The target is a nucleotide kinase, or possibly one domain of it: MTTNKNFDPVDRPQHYNEGKIECIDAIESACIGLDGFEGVCTGNAIKYMWRWKKKAKPAEDVKKSIWYLQRLLKYLEQQPTNA

The starting design is a 94-residue minibinder: SEESIDDLEDEYDNILMKDEPIDPKKLKKVAHKILKKLGVSKKIIKEVDKLFEGIDEDEVLEYVEGLIQLAKAKEGNPEFYGEYAKKAIEKLKQ

A model of the two together, with the target as the first chain:
């Protein structure tokens, strides 16, 4: 067995909080079974939560995530089955 | 110089966030920039124009977002987030 420091597991942490999971994979999982509009809202909400700290205007990204969540909520409240 | 894809997607979402009816002309203009930058053909971009003329806001959002995600993936990995993109493209074929 080698103790070579070039081993990939050290360079790619396994924890979600350490950026191991790709945003698109999280979105794909969350959108299973959603209709198209539900998917748009959910996917974008996740996208902006994923990236707000990496952008020059993080508060704007948080607002965008909130907007998509609110739009999704409005959509759900308008569906007859939720009346 | 040209805006980045991220800058254009931000502009697209800023139009959506207005506390007023969504302006399809503004959305179309930004969608054109995004699709052109991603190398989408002029023929497909013209089909996007038809969507802005004839379908409701929710369907436009589904279709344009789907095209953007397909173009960003390059490999056409639309199976999940792209399921609604796939639906949007199938609507074009109808």

The site is mostly helical. It offers the target's nonpolar and aromatic Ile24, Ile27, Phe37, Val40, Trp67 and Tyr68, along with its basic Lys47, Arg51, Lys64, Arg71 and Lys74. All structures and binding changes here come from a computer model, and none is measured. The starting design, which the model cannot place reliably, serves as the current lead until something beats it.

Is the variant with D6R and F80I a stronger or weaker binder than the current lead?

Prediction: Weaker. These substitutions reverse a charge in the binder's first helix and remove a ring from its fifth. Neither version docks convincingly, so contacts cannot explain the loss.

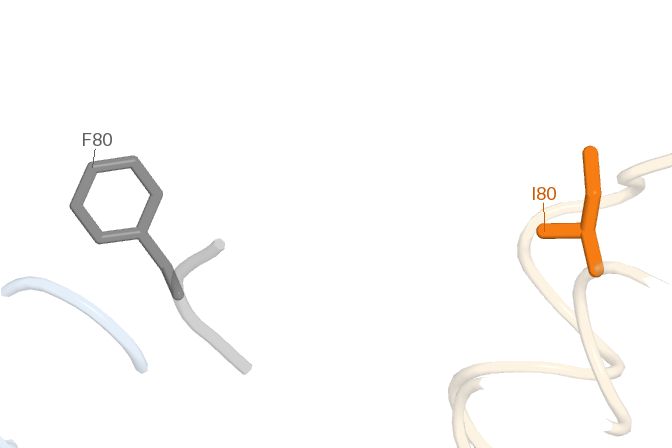
F80I, with the old binder laid onto the new pose and no target residue near enough to draw; close-ups show old side chains in gray, new ones in orange and target residues in blue. Only one of the repeated predictions is pictured each time, with dashes for its possible hydrogen bonds; the text counts only contacts that most of the models share.

Weaker or stronger: the binder with D58N and E79V?

Prediction: Stronger, and it becomes the current lead. A credible pose emerges. Asn58, in the fourth helix, rests on the target's Phe37 and hydrogen-bonds to its Arg71, while Val79, in the fifth, meets the target's Ile24. Uncharged side chains may suit these nonpolar neighbours, though either substitution could be responsible.

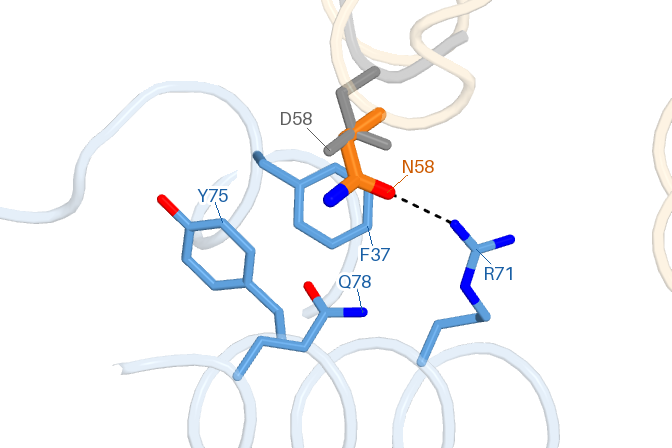
D58N with the target's Phe37, Arg71, Tyr75 and Gln78.

What would you expect P24R and L61I to do to binding, if anything?

Prediction: Strengthen it greatly, so both are carried forward. Binder position 24, in the second helix, makes no lasting contact either way. Ile61 lies against the target's Phe37 as leucine did, but its branched shape may seat the fourth helix differently. Elsewhere, the binder's Leu16 gains packing on the target's Tyr68, and its Glu20 a salt bridge to Lys74.

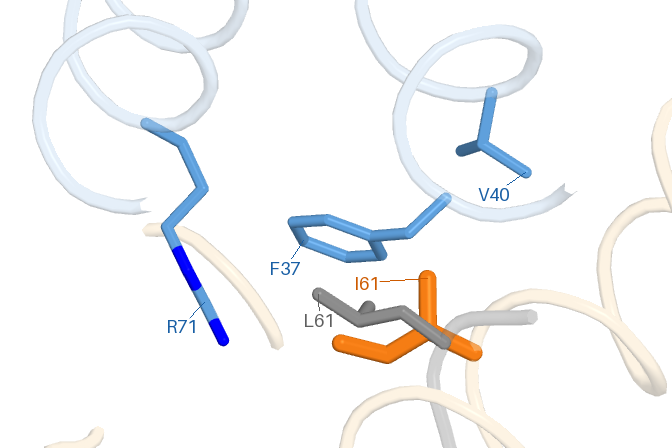
L61I with the target's Phe37, Val40 and Arg71.

How do Y12I and M17D alter the interaction with the target?

Prediction: It is greatly diminished. Both sit in the first helix. Tyr12 only grazes the target, and isoleucine loses even that. Met17 lies across the target's Lys63, Lys64 and Trp67, whereas aspartate merely brushes Lys64. A short, charged group probably cannot replace methionine's long nonpolar reach, even beside lysines.

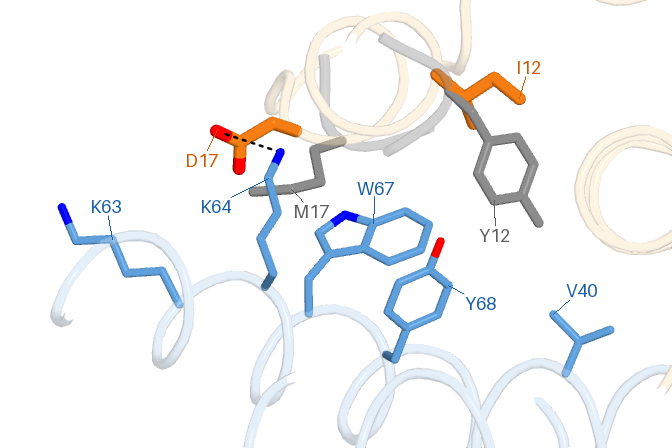
M17D and Y12I with the target's Val40, Lys63, Lys64, Trp67 and Tyr68.

Would we regret ordering D10H with I22R?

Prediction: Probably, as binding gets much worse. The binder's Asp10 forms salt bridges with the target's Arg51 and Lys64. Histidine hydrogen-bonds to the target's Asp61 and Lys64 but lacks the negative charge. In the binder's loop, Arg22 loses isoleucine's light touch on the target's Arg71. Salt bridges from the binder's Asp13 and Glu20 also vanish, suggesting that lost charge pairing matters.

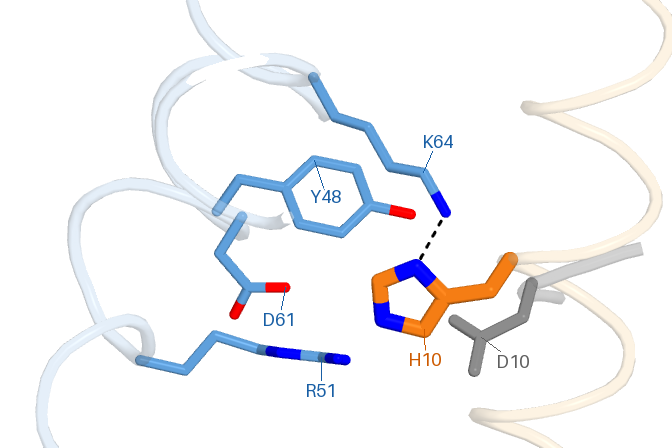
D10H with the target's Tyr48, Arg51, Asp61 and Lys64.

Does the variant with D10V and D13G bind more or less strongly than the current lead?

Prediction: Far less strongly. Besides Asp10's salt bridges, the first helix loses Asp13, which pairs with the target's Lys64 and hydrogen-bonds to its Tyr48 and Tyr68. Valine and glycine only skim Lys64, and the pose moves. This polar network seems to anchor the helix, which glycine may also loosen.

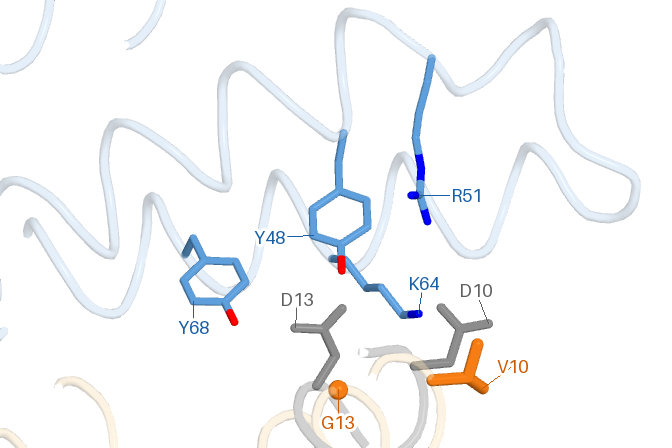
D13G and D10V with the target's Tyr48, Arg51, Lys64 and Tyr68.

Weaker or stronger: the binder with D6S and L16F?

Prediction: Much weaker. Ser6 gives up a faint contact with the target's Lys55. Phe16 meets the target's Trp67 and Tyr68 just as leucine does, yet the binder's Met17 leaves Trp67 and its Glu20 lets go of Lys74. The larger ring may be displacing its neighbours.

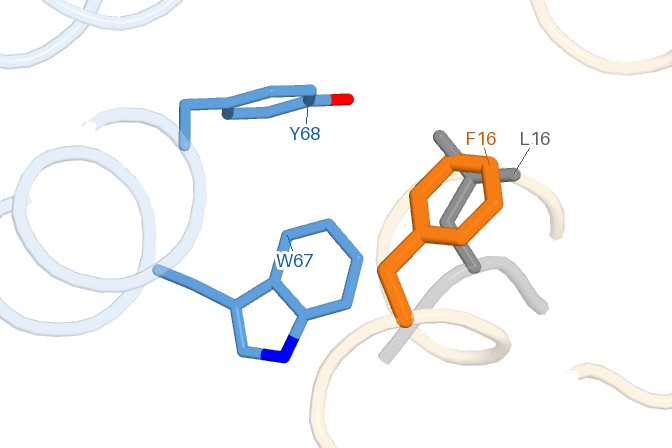
L16F with the target's Trp67 and Tyr68.

What should N58D and L67A do to the strength of binding?

Prediction: Weaken it sharply. Asp58 stays on the target's Phe37 and turns the hydrogen bond with Arg71 into a salt bridge, but the binder's Asp13, Leu16 and Glu20 all lose contacts. Binder position 67 does not engage the target, so alanine there might instead undermine the binder's own packing.

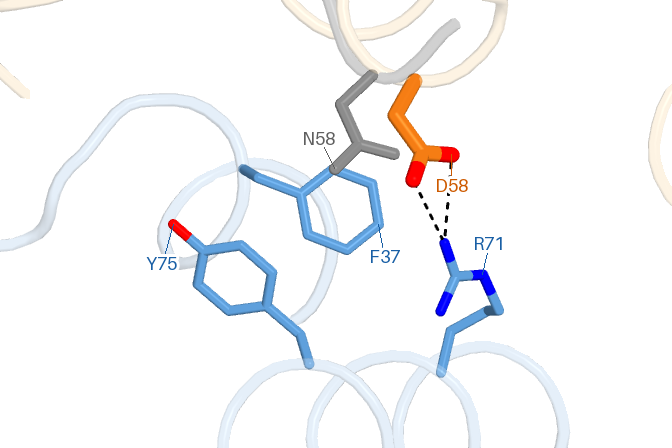
N58D with the target's Phe37, Arg71 and Tyr75.

How do E9Y and I22A change the interaction?

Prediction: It is greatly diminished. Glu9, in the first helix, forms salt bridges with the target's Lys47 and Arg51, while tyrosine just grazes its Tyr48. Ala22 loses the loop's slight contact with the target's Arg71. Removing an acid from between two basic partners is the likelier cost.

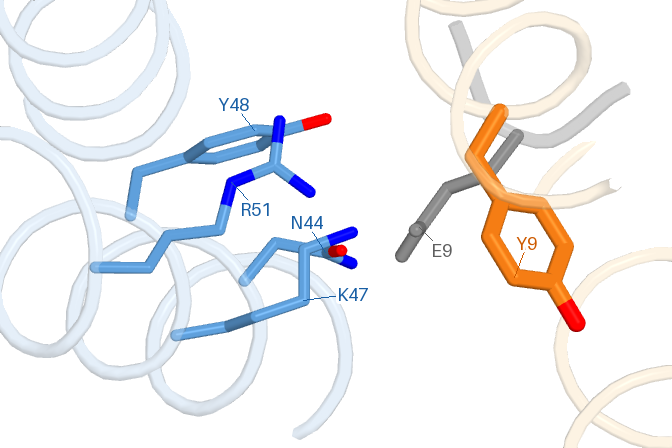
E9Y with the target's Asn44, Lys47, Tyr48 and Arg51.

Is E9W with G82N an order we would regret?

Prediction: Probably, since binding gets worse. Trp9 leans on the target's Lys47 but forfeits both salt bridges. In the fifth helix, Asn82 loses glycine's marginal contact with the target's Gly36. Again, a ring at binder position 9 appears a poor exchange for an acid.

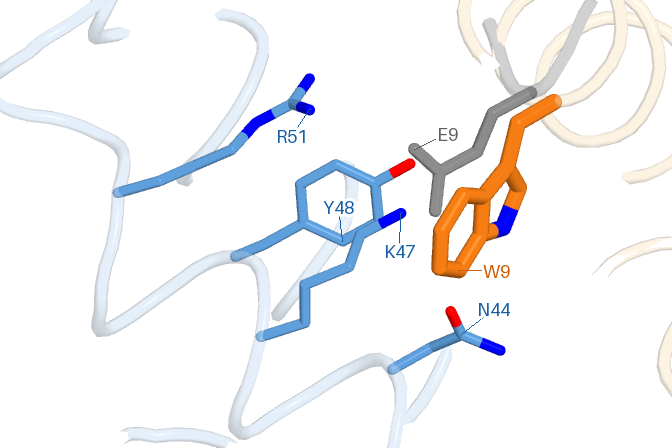
E9W with the target's Asn44, Lys47, Tyr48 and Arg51.

Is the variant with H32N and I61L stronger or weaker than the current lead?

Prediction: Far weaker. Binder position 32, in the second helix, stays clear of the target. Leu61 still touches the target's Phe37, and the binder's Lys72 now approaches the like-charged Arg51. Together with the L61I step, this suggests that isoleucine fits better, though neither step tests it alone.

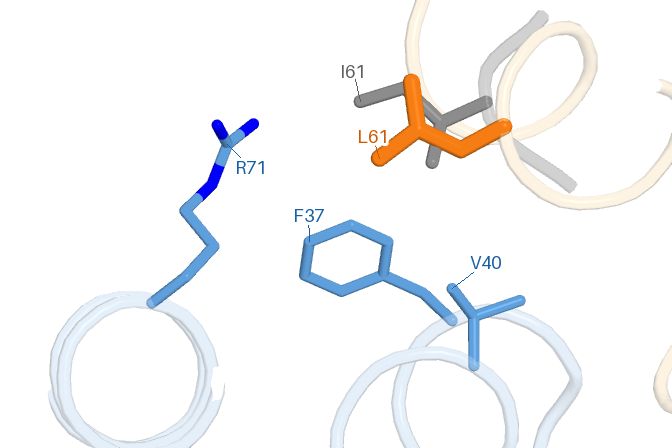
I61L with the target's Phe37, Val40 and Arg71.

Weaker or stronger: the binder with E65D and Y81L?

Prediction: Neither; it is about level, and the current lead stays. Asp65, in the fourth helix, keeps glutamate's packing on the target's Val40 and hydrogen bond to Asn44. Leu81 abandons tyrosine's contacts with the target's Ile27, Gly39, Val40 and Gly43. Those may contribute little, or the two substitutions may offset each other.

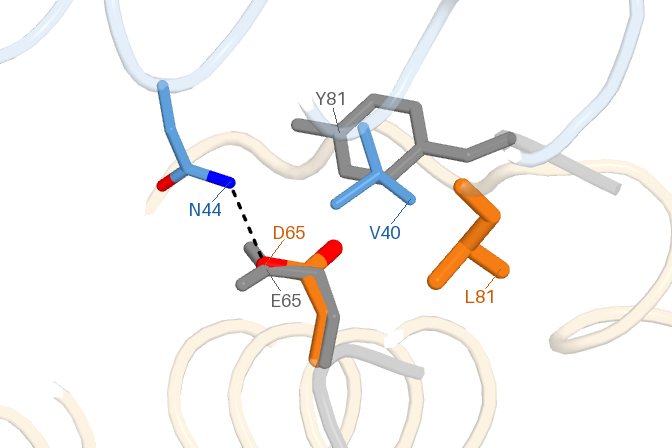
Y81L and E65D with the target's Val40 and Asn44, the old binder laid onto the new pose.

What effect, if any, would you expect from L16I and E20I?

Prediction: Much weaker binding. Ile16 retains leucine's contacts with the target's Trp67 and Tyr68, but Ile20, in the loop, cannot form glutamate's salt bridge to Lys74. The binder's Asp10 also parts from the target's Arg51. Lost charge pairs plausibly contribute, as may the altered shape at 16.

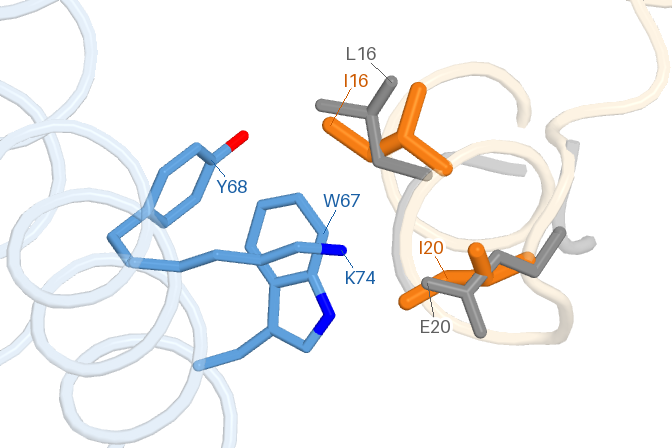
L16I and E20I with the target's Trp67, Tyr68 and Lys74.

How do E20D and E62Y affect the interaction?

Prediction: It is diminished. Asp20 preserves the salt bridge to the target's Lys74. Tyr62, in the fourth helix, covers the target's Gly36, Phe37 and Val40 as glutamate does, but drops the hydrogen bond to Phe37's backbone. A carboxylate probably suits that backbone better, although the binder's Asp13 and Glu65 lose polar contacts too.

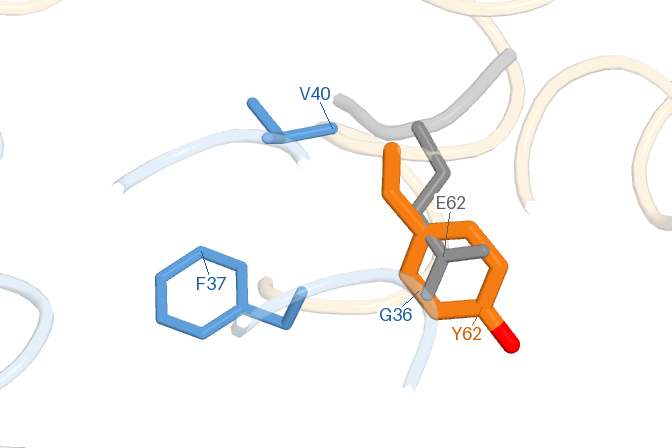
E62Y with the target's Gly36, Phe37 and Val40.

Would we be sorry to have ordered N58D with V60I?

Prediction: Probably, because binding gets worse. Binder position 60 has no stable target contact with either side chain. Asp58 again pairs with the target's Arg71, and again the binder's Glu20 loses Lys74. Both Asp58 variants fall behind, which points toward asparagine, although each carries a second substitution.

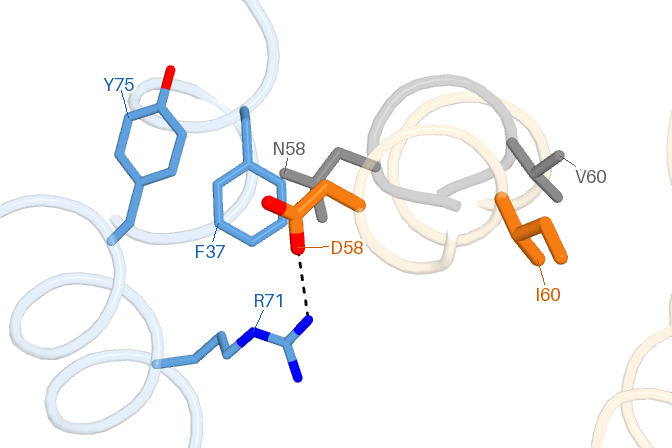
N58D and V60I with the target's Phe37, Arg71 and Tyr75.

Is the variant with E65N and F80Y a stronger or weaker binder than the current lead?

Prediction: Stronger, and it takes over as the current lead. Asn65 keeps the contacts with the target's Val40 and Asn44 without needing a charge. Phe80 has no consistent contact, whereas Tyr80 settles on the target's Ile24, Ile27, Glu28 and Cys31. A ring with a polar tip may suit this partly polar patch, but the credit cannot be divided between the two substitutions.

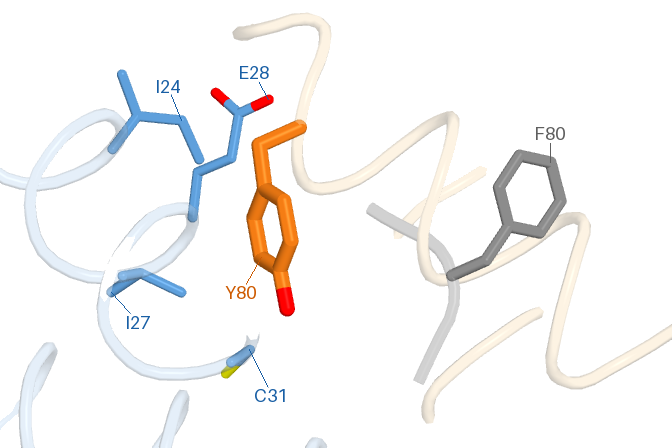
F80Y with the target's Ile24, Ile27, Glu28 and Cys31, the old binder laid onto the new pose.

That design is the best overall, with a confidently modelled interface and far stronger predicted binding than the start. It carries P24R, D58N, L61I, E65N, E79V and F80Y: SEESIDDLEDEYDNILMKDEPIDRKKLKKVAHKILKKLGVSKKIIKEVDKLFEGIDENEVIEYVNGLIQLAKAKEGNPVYYGEYAKKAIEKLKQ

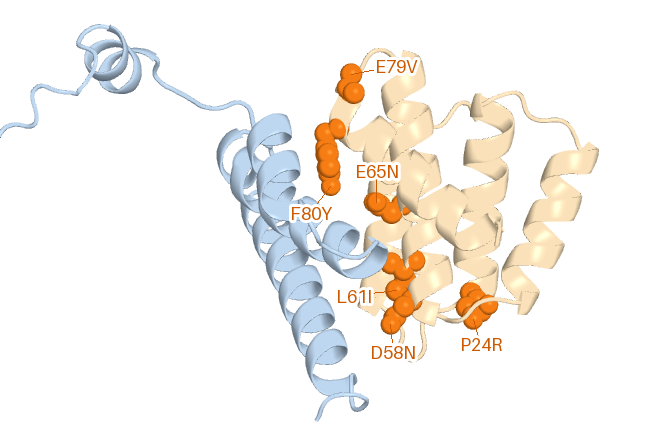
The whole final complex, with the target in pale blue, the binder in pale orange and side chains that differ from the start as orange spheres.

So what does this target want? Along the binder's first helix and the following loop, the predictions favor acids at 9, 10, 13 and 20, facing the target's Lys47, Lys64 and Lys74. They also favor the flexible, nonpolar Leu16 and Met17 against the target's Trp67.

In the fourth helix, they favor Asn58 and Ile61 on the target's Phe37, Glu62 reaching that residue's backbone, and a hydrogen-bonding side chain at 65 for the target's Asn44. In the fifth, they favor Tyr80 over the target's Ile24 and Ile27, while Tyr81 appears more replaceable.

The predictions argue against trading those acids for nonpolar or aromatic groups, putting aspartate at 17 or 58, and assuming that a similar side chain fits equally well at 16 or 61. Since every step pairs two substitutions, these preferences remain inferences.